# Antibody Fv design against bacterial ribosomal protein bS16

A lysine at the start of a helix marked the binding site on bS16, a protein of the bacterial small ribosomal subunit. All structures and binding effects here were computational predictions, with no experimental measurement.

Target: MVVIRLRRTGSKKKPFYQIVVTEKRNARNGKFIEKVGFFDPILKNKKYFLNRDRILYWKKNGAKLSKRVEKILSF

Starting Fv: VH: EVKLQESGGGLVQPGGSLKLSCATSGFTFSSYYMYWVRQTPEKRLEWVAYISPRGLNTYYPDTVKGRFTISRDNAKNTLYLQMSRLKSEDTAMYYCARESKQDALDYWGQGTTVTVSS VL: DIVLTQSPSSLSASLGDTITITCHASQNVVPFLSWYQQKPGNIPKLLIYKASNLHTGVPSRFSGSGSGTGFTLTISSLQPEDIATYYCQQDFFDESTFGGGTKLEIK

Computed backbone of the complex, before any changes:
């Protein structure tokens, strides 16, 4: 099953996340199909990017969004 | 005034099934993530399911995955939990709760008790 | 699976004291940590959302903070109605988890 979820790449004290399309069975911080954005949960100025065209493409093709990605997408 | 009221709890034997309901009022039910959270006899809180506003996405911990099904009827403002293959460790008070737009559970129902015992 | 470890598991304090309860997360969940109060015989009640924000109607003697994987709930000027069990919860990822609780008694 294909999912769109967060993948951590930041430091222990400063988490930073890629938003990635991956297989659900893959490790959360491992292999993925496509990077479709990023999210910094700490910055109050909404430090994020969404490739909305690619997210819509994968969603139309059956990808399931994680809860946090769903919430970011509604910004 | 936001109201959540659970019903459908009771005594069941191991391997049995039970369906819980949560009637809601006083808010736009279809705009909120909804949760089932249980409290064990040891007073531990455990998330058991949540569901997206339109009902398209459901989430479960491994402890209940494949046995429990969360659903919602947005026309009736009602949340459901279908429980199957019940085990003694499922004995708990079951709460329905609303997740606020600030990512916290701001309203809880009074709970309904499920007892799984031979 | 994110484990929240609360400390202490129980605490006895005097009226007027300031107390601190900690919640340690096995991964960074900043800022998506909340605190709940459950008085004896009652349902849980939201106190703090997003680590440090007071929920509406919660007295200002309650405060929350968080850094990295460590989060604290502070109750100043302890009152008799603060007798309760306190729980932390994270909701950053798909898996939502609760801490084990801290039972507060007033002697």
């Amino acid at each position: 099953m294909v999912v769109i979820r967060l993948r951590r790449t930041g430091s222990k004290k400063k988490p930073f996340y890629q938003i990635v399309v991956t297989e659900k069975r893959n490790a959360r911080n491992g292999k993925f199909i496509e990077k479709v954005g990023f999210f910094d949960p700490i910055l109050k100025n909404k430090k994020y990017f969404l490739n909305r065209d690619r997210i819509l493409y994968w969603k139309k093709n059956g990808a399931k969004l994680s809860k946090r990605v769903e919430k970011i997408l509604s910004f | 005034e936001v109201k959540l009221q659970e019903s459908g709890g009771g005594l069941v034997q191991p391997g049995g099934s039970l369906k819980l309901s949560c009637a809601t009022s006083g808010f736009t039910f279809s705009s909120y993530y909804m949760y089932w959270v249980r409290q064990t006899p040891e007073k531990r809180l455990e998330w058991v399911a949540y569901i997206s506003p339109r009902g398209l996405n459901t989430y479960y911990p491994d402890t209940v995955k494949g046995r429990f099904t969360i659903s919602r009827d947005n026309a009736k403002n009602t949340l459901y939990l279908q429980m199957s293959r019940l085990k003694s460790e499922d004995t708990a008070m079951y709460y329905c709760a609303r997740e606020s737009k600030q990512d916290a559970l701001d309203y809880w129902g009074q709970g309904t008790t499920v007892t799984v015992s031979s | 699976d994110i484990v929240l470890t609360q400390s202490p598991s129980s605490l006895s304090a005097s009226l007027g004291d300031t107390i601190t309860i900690t919640c340690h997360a096995s991964q960074n969940v900043v800022p998506f940590l909340s605190w709940y109060q459950q008085k004896p015989g009652n349902i849980p009640k939201l106190l703090i959302y997003k680590a440090s924000n007071l929920h509406t109607g919660v007295p200002s003697r309650f405060s929350g903070s968080g850094s990295g994987t460590g989060f604290t709930l502070t109750i100043s000027s302890l009152q008799p109605e603060d007798i309760a069990t306190y729980y932390c919860q994270q909701d950053f990822f798909d898996e939502s988890t609760f801490g084990g609780g801290t039972k507060l008694e007033i002697k």

That lysine, K67, was surrounded by VH Y33, Y35, Y50, Y59 and E99 and by VL D91. Its helix also presented R68, E70 and K71, near the strand residues L6, Y17 and F39.

Numbering is sequential along each chain, not by an antibody scheme. Binder residues are labelled VH or VL, and all others are the target's. Each step was compared with the reference, the best design up to then.

## 1. VH Y33W and S52K

With VH Y33W and S52K, predicted affinity rose, and the variant became the reference. In CDR-H1, tryptophan traded a hydrogen bond to E70 for packing against it, while still touching K67 and K71. In CDR-H2, lysine turned a marginal E70 contact into a salt bridge, despite nearby K59. Either could have helped.

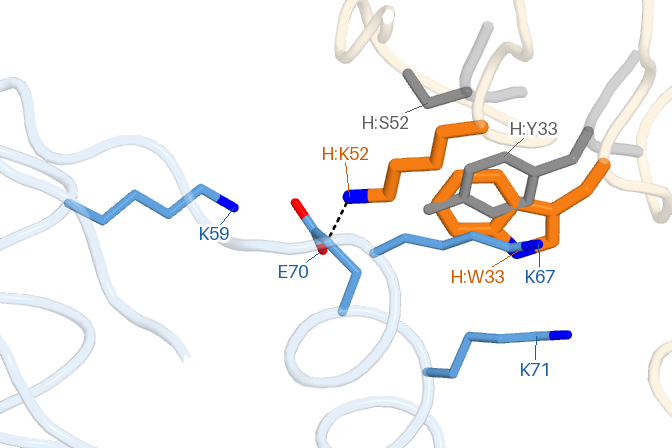
VH Y33W and S52K near K59, K67, E70 and K71, with old side chains gray, new ones orange and target residues blue. Here and below, any dashes link polar atoms that lie close in one sampled model; the text counts only contacts that most of the models share.

## 2. VH Y59W; VL F32Y, D91L and D94Q

VH Y59W with VL F32Y, D91L and D94Q was far inferior by the score and was discarded. No reliable pose emerged. The original residues had lined K64 through R68, and leucine could not reproduce the salt bridge from VL D91 to K67, one plausible cause.

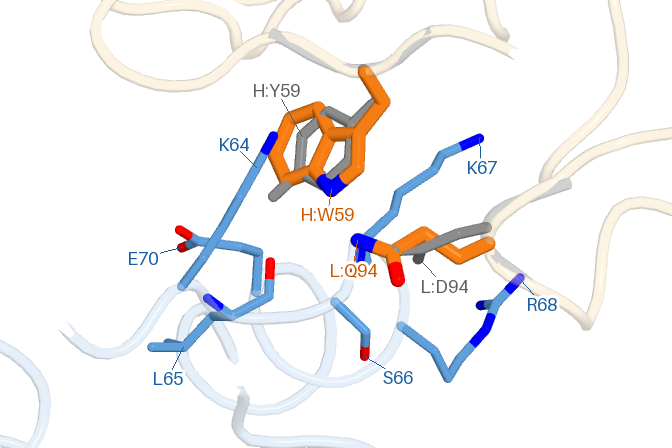
VH Y59W and VL D94Q overlaid on the earlier pose, beside K64–R68 and E70.

## 3. VH Y50H and E99Q

VH Y50H and E99Q were predicted to destabilize the complex severely and were dropped. VH Y50 had packed against K67, and VH E99 had paired with K67 and K71. Altering both may have left K67 poorly supported, but the new pose was too uncertain to tell.

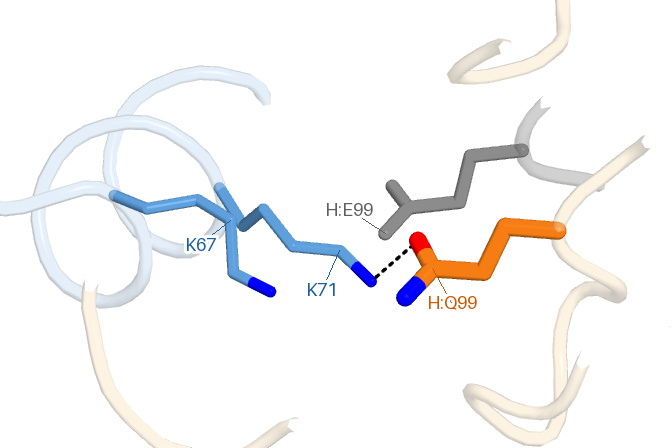
VH E99Q beside K67 and K71.

## 4. VH K52W; VL P31L

After VH K52W and VL P31L, predicted affinity fell, so the reference stood. Tryptophan still touched E70 but offered no charge for a salt bridge. In CDR-L1, leucine lost the proline's contact with P41.

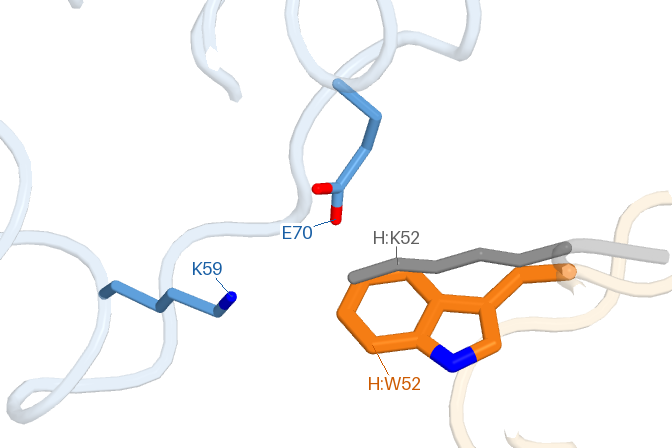
VH K52W near K59 and E70.

## 5. VH Y35S; VL N28W

The pair VH Y35S and VL N28W was inferior by the score and was not kept. The short serine lost the tyrosine's hydrogen bond to K67. Tryptophan spread over R8, G10–K12 and P15 but gave up a hydrogen bond to the K12 backbone. Broader packing apparently did not offset these losses.

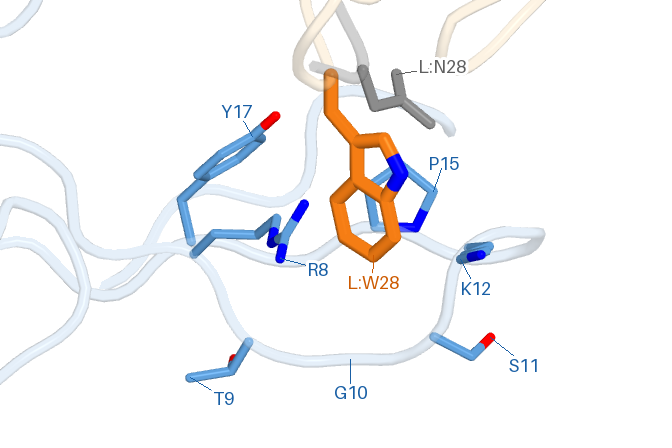
VL N28W beside R8–K12, P15 and Y17.

## 6. VH W33F, K52S and E99D; VL F93Y

Combining VH W33F, K52S and E99D with VL F93Y lowered predicted affinity sharply, and the reference remained. Both aromatic swaps preserved their contacts. Serine, however, lost the E70 salt bridge, and the shorter aspartate paired with K71 but no longer K67, probably weakening the hold on the helix.

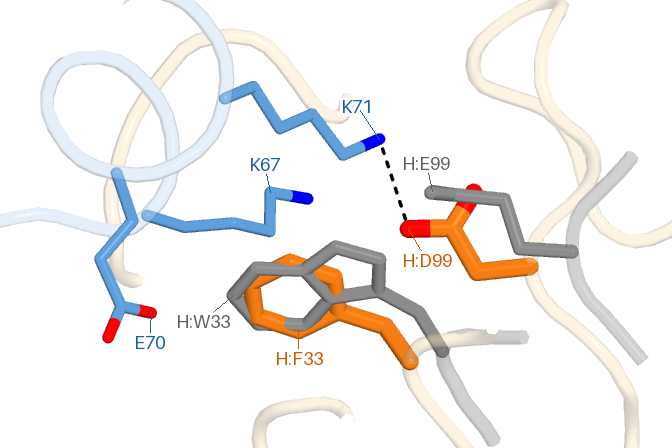
VH W33F and E99D beside K67, E70 and K71.

## 7. VH L56D, E99N and Q102D; VL F93E

VH L56D, E99N and Q102D with VL F93E were predicted to stabilize the complex, giving a new reference. In CDR-L3, phenylalanine had only rested against R28. Glutamate formed a salt bridge there, hydrogen-bonded to S66 and the L6 backbone, and packed against R5 and R68.

This network plausibly drove the gain, although it was not isolated. Neither new aspartate made steady contact. VH N99 replaced its predecessor's salt bridges with a hydrogen bond to K71, so that charge appeared dispensable here.

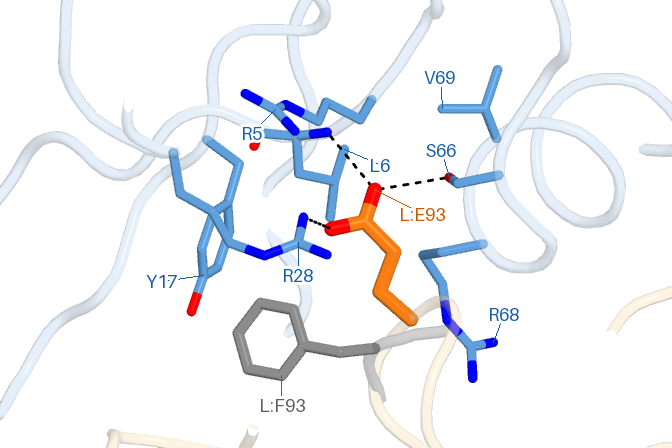
VL F93E among R5, L6, Y17, R28, S66, R68 and V69.

## 8. VH K52Y and D103E; VL N28W and D91Q

Predicted affinity fell steeply with VH K52Y and D103E plus VL N28W and D91Q, and none was retained. The model found no dependable pose. The mutations removed the charges facing E70 and K67, lengthened the CDR-H3 acid bridging R68 and K71, and replaced the hydrogen-bond partner of K12.

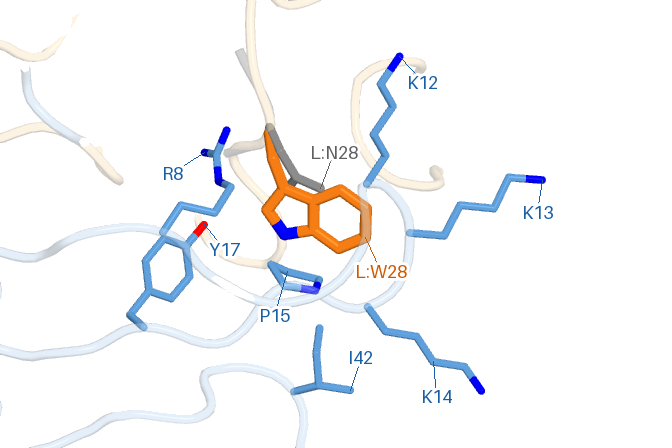
VL N28W overlaid on the earlier pose, near R8, K12–P15, Y17 and I42.

## 9. VH S100K and D103E; VL D91W and E93Y

VH S100K and D103E with VL D91W and E93Y proved far inferior by the score and were set aside. The binding mode was unresolved. Aromatics replaced the acids paired with K67 and R28, and a lysine arrived near K71, probably a poor match for this basic surface.

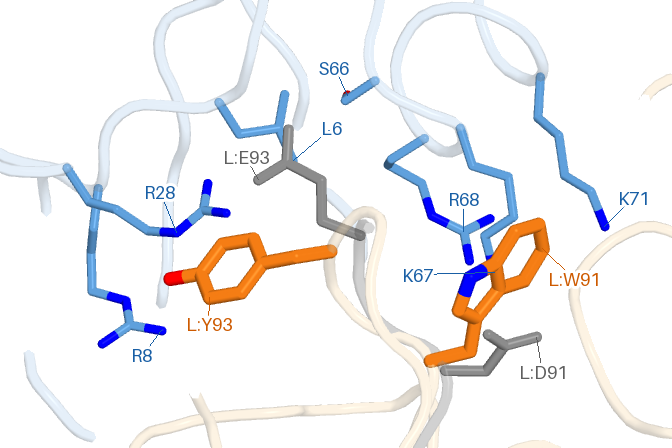
VL E93Y and D91W overlaid on the earlier pose, near L6, R8, R28, S66–R68 and K71.

## 10. VH Y50E and K52Y

Together, VH Y50E and K52Y were predicted to destabilize the complex greatly and were rejected. Glutamate gained salt bridges to K67 and K71, but tyrosine packed against S74 instead of E70, and VH T58 and Y59 lost contacts with K64 and L65. The new ion pairs seemingly could not compensate for this rearrangement.

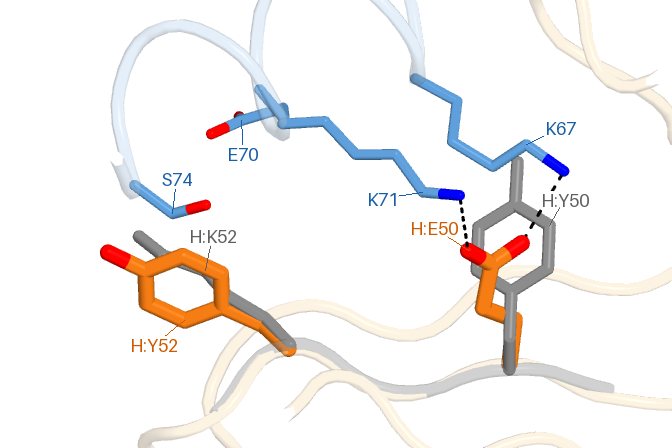
VH Y50E and K52Y near K67, E70, K71 and S74, with the old binder overlaid on the new pose.

## 11. VL V30M and D91W

VL V30M and D91W produced a large fall in predicted affinity, leaving the reference unchanged. No pose could be trusted. VL V30 had touched only I42, whereas VL D91 had neutralized K67, making the aspartate the likelier loss.

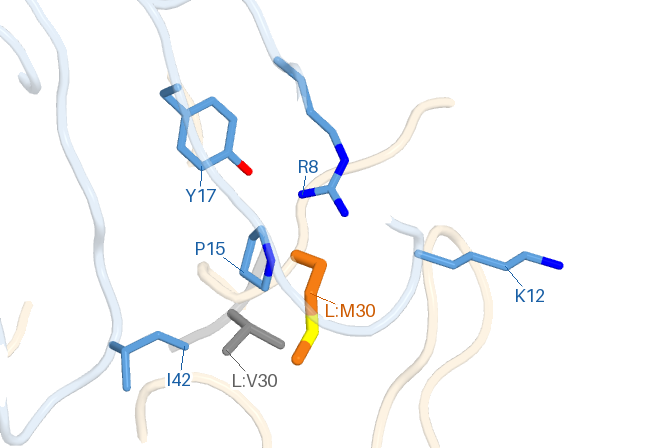
VL V30M near R8, K12, P15, Y17 and I42.

## 12. VH R54S and Y59N

The variant carrying VH R54S and Y59N was superior by the score and became the reference. VH position 54 made no steady contact either way, and asparagine only grazed K64, giving up the tyrosine's contacts along K64–S66. Elsewhere, VL D94 gained a salt bridge to R28 and VH D103 packed against K71. The local contacts did not explain the gain, though removing an arginine may have eased repulsion from the basic target.

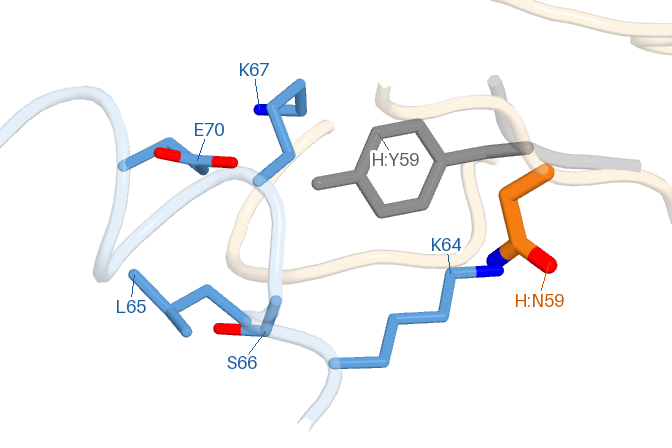
VH Y59N beside K64–K67 and E70.

## 13. VL N28Q and D94T

VL N28Q and D94T left predicted affinity essentially unchanged and were not adopted. Glutamine exchanged the K12 backbone hydrogen bond for one to Y17 and reached R8, while threonine lost the R28 salt bridge. The effects may have been small or may have cancelled.

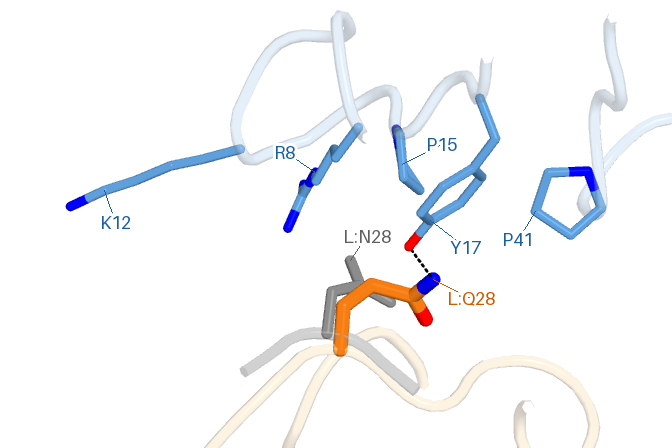
VL N28Q near R8, K12, P15, Y17 and P41.

## 14. VH K52H; VL F32W

VH K52H with VL F32W was predicted to destabilize the complex, so the reference held. Tryptophan extended packing from F39 and R68 to L6, Y17 and P41, although VL F92 lost L6. Histidine, usually neutral, lost the E70 salt bridge, which may have outweighed the added surface.

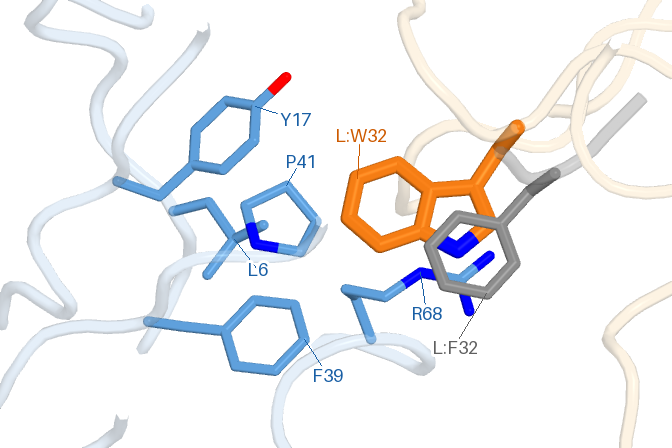
VL F32W among L6, Y17, F39, P41 and R68.

## 15. VH W33Q, Y50I and N57R; VL E93D

On introducing VH W33Q, Y50I and N57R with VL E93D, predicted affinity fell heavily, and all were discarded. The complex could not be modelled confidently. The mutations removed aromatic packing on K67, replaced the asparagine bonded to L65 and E70, and shortened the acid reaching R28. Their individual costs were unclear.

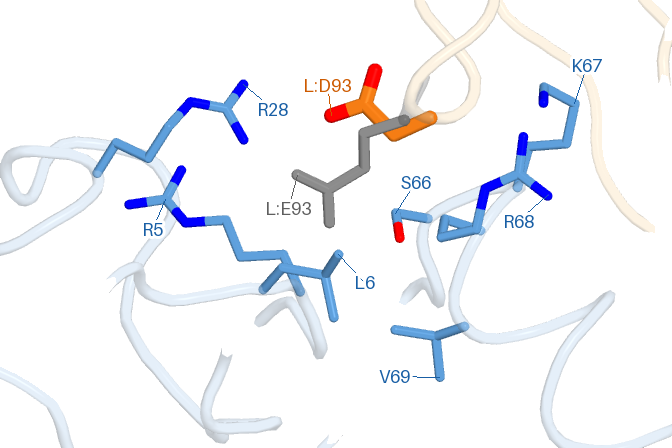
VL E93D overlaid on the earlier pose, near R5, L6, R28 and S66–V69.

## 16. VH K52S and N59Y

The reversions VH K52S and N59Y were inferior by the score and were not kept. Tyrosine regained its contacts along K64–K67, but serine lost E70, and VH N57 lost its hydrogen bond to the L65 backbone. The missing E70 salt bridge was again a plausible cause.

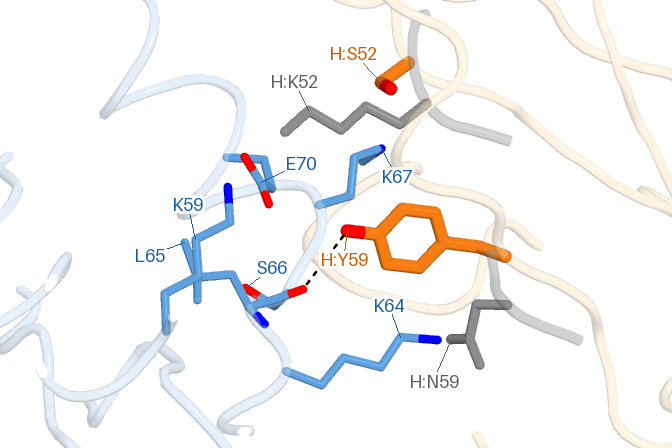
VH N59Y and K52S near K59, K64–K67 and E70.

## What the predictions favored

The best design came from step 12 and carried VH Y33W, S52K, R54S, L56D, Y59N, E99N and Q102D with VL F93E. It was far superior to the start by the score, with a moderately confident predicted interface.

Final Fv: VH: EVKLQESGGGLVQPGGSLKLSCATSGFTFSSYWMYWVRQTPEKRLEWVAYIKPSGDNTNYPDTVKGRFTISRDNAKNTLYLQMSRLKSEDTAMYYCARNSKDDALDYWGQGTTVTVSS VL: DIVLTQSPSSLSASLGDTITITCHASQNVVPFLSWYQQKPGNIPKLLIYKASNLHTGVPSRFSGSGSGTGFTLTISSLQPEDIATYYCQQDFEDESTFGGGTKLEIK

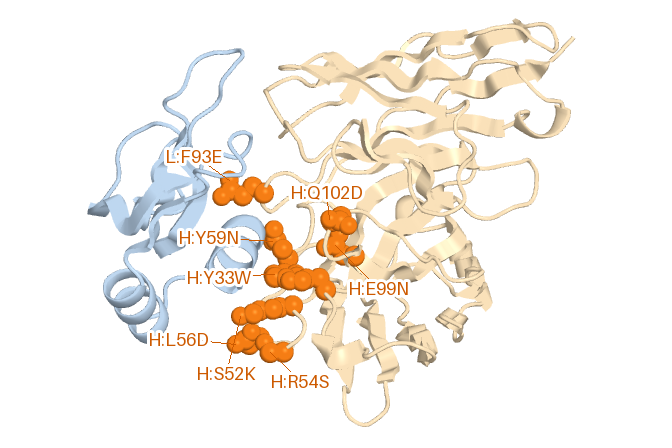
The final complex, target pale blue and binder pale orange, with side chains that differ from the start as orange spheres.

Because mutations always came in groups, the preferences at single positions were inferences. The predictions favored matching the helix's charges: aspartate at VL 91 for K67, aspartate at VH 103 for R68 and K71, and lysine at VH 52 for E70. Glutamate at VL 93 linked R28, S66 and the L6 backbone. Aromatics at VH 33 and 50 packed against K67, while phenylalanines at VL 32 and 92 covered L6, Y17 and F39. Neutral asparagine sufficed at VH 59 and 99.

The changes to avoid were replacements of VL D91, VL E93, VH K52 or VH Y50, and lengthening of VH D103, since every variant containing one had lower predicted affinity. Extra bulk in CDR-L1, or extra salt bridges from VH 50, brought no predicted benefit when existing polar contacts were given up alongside.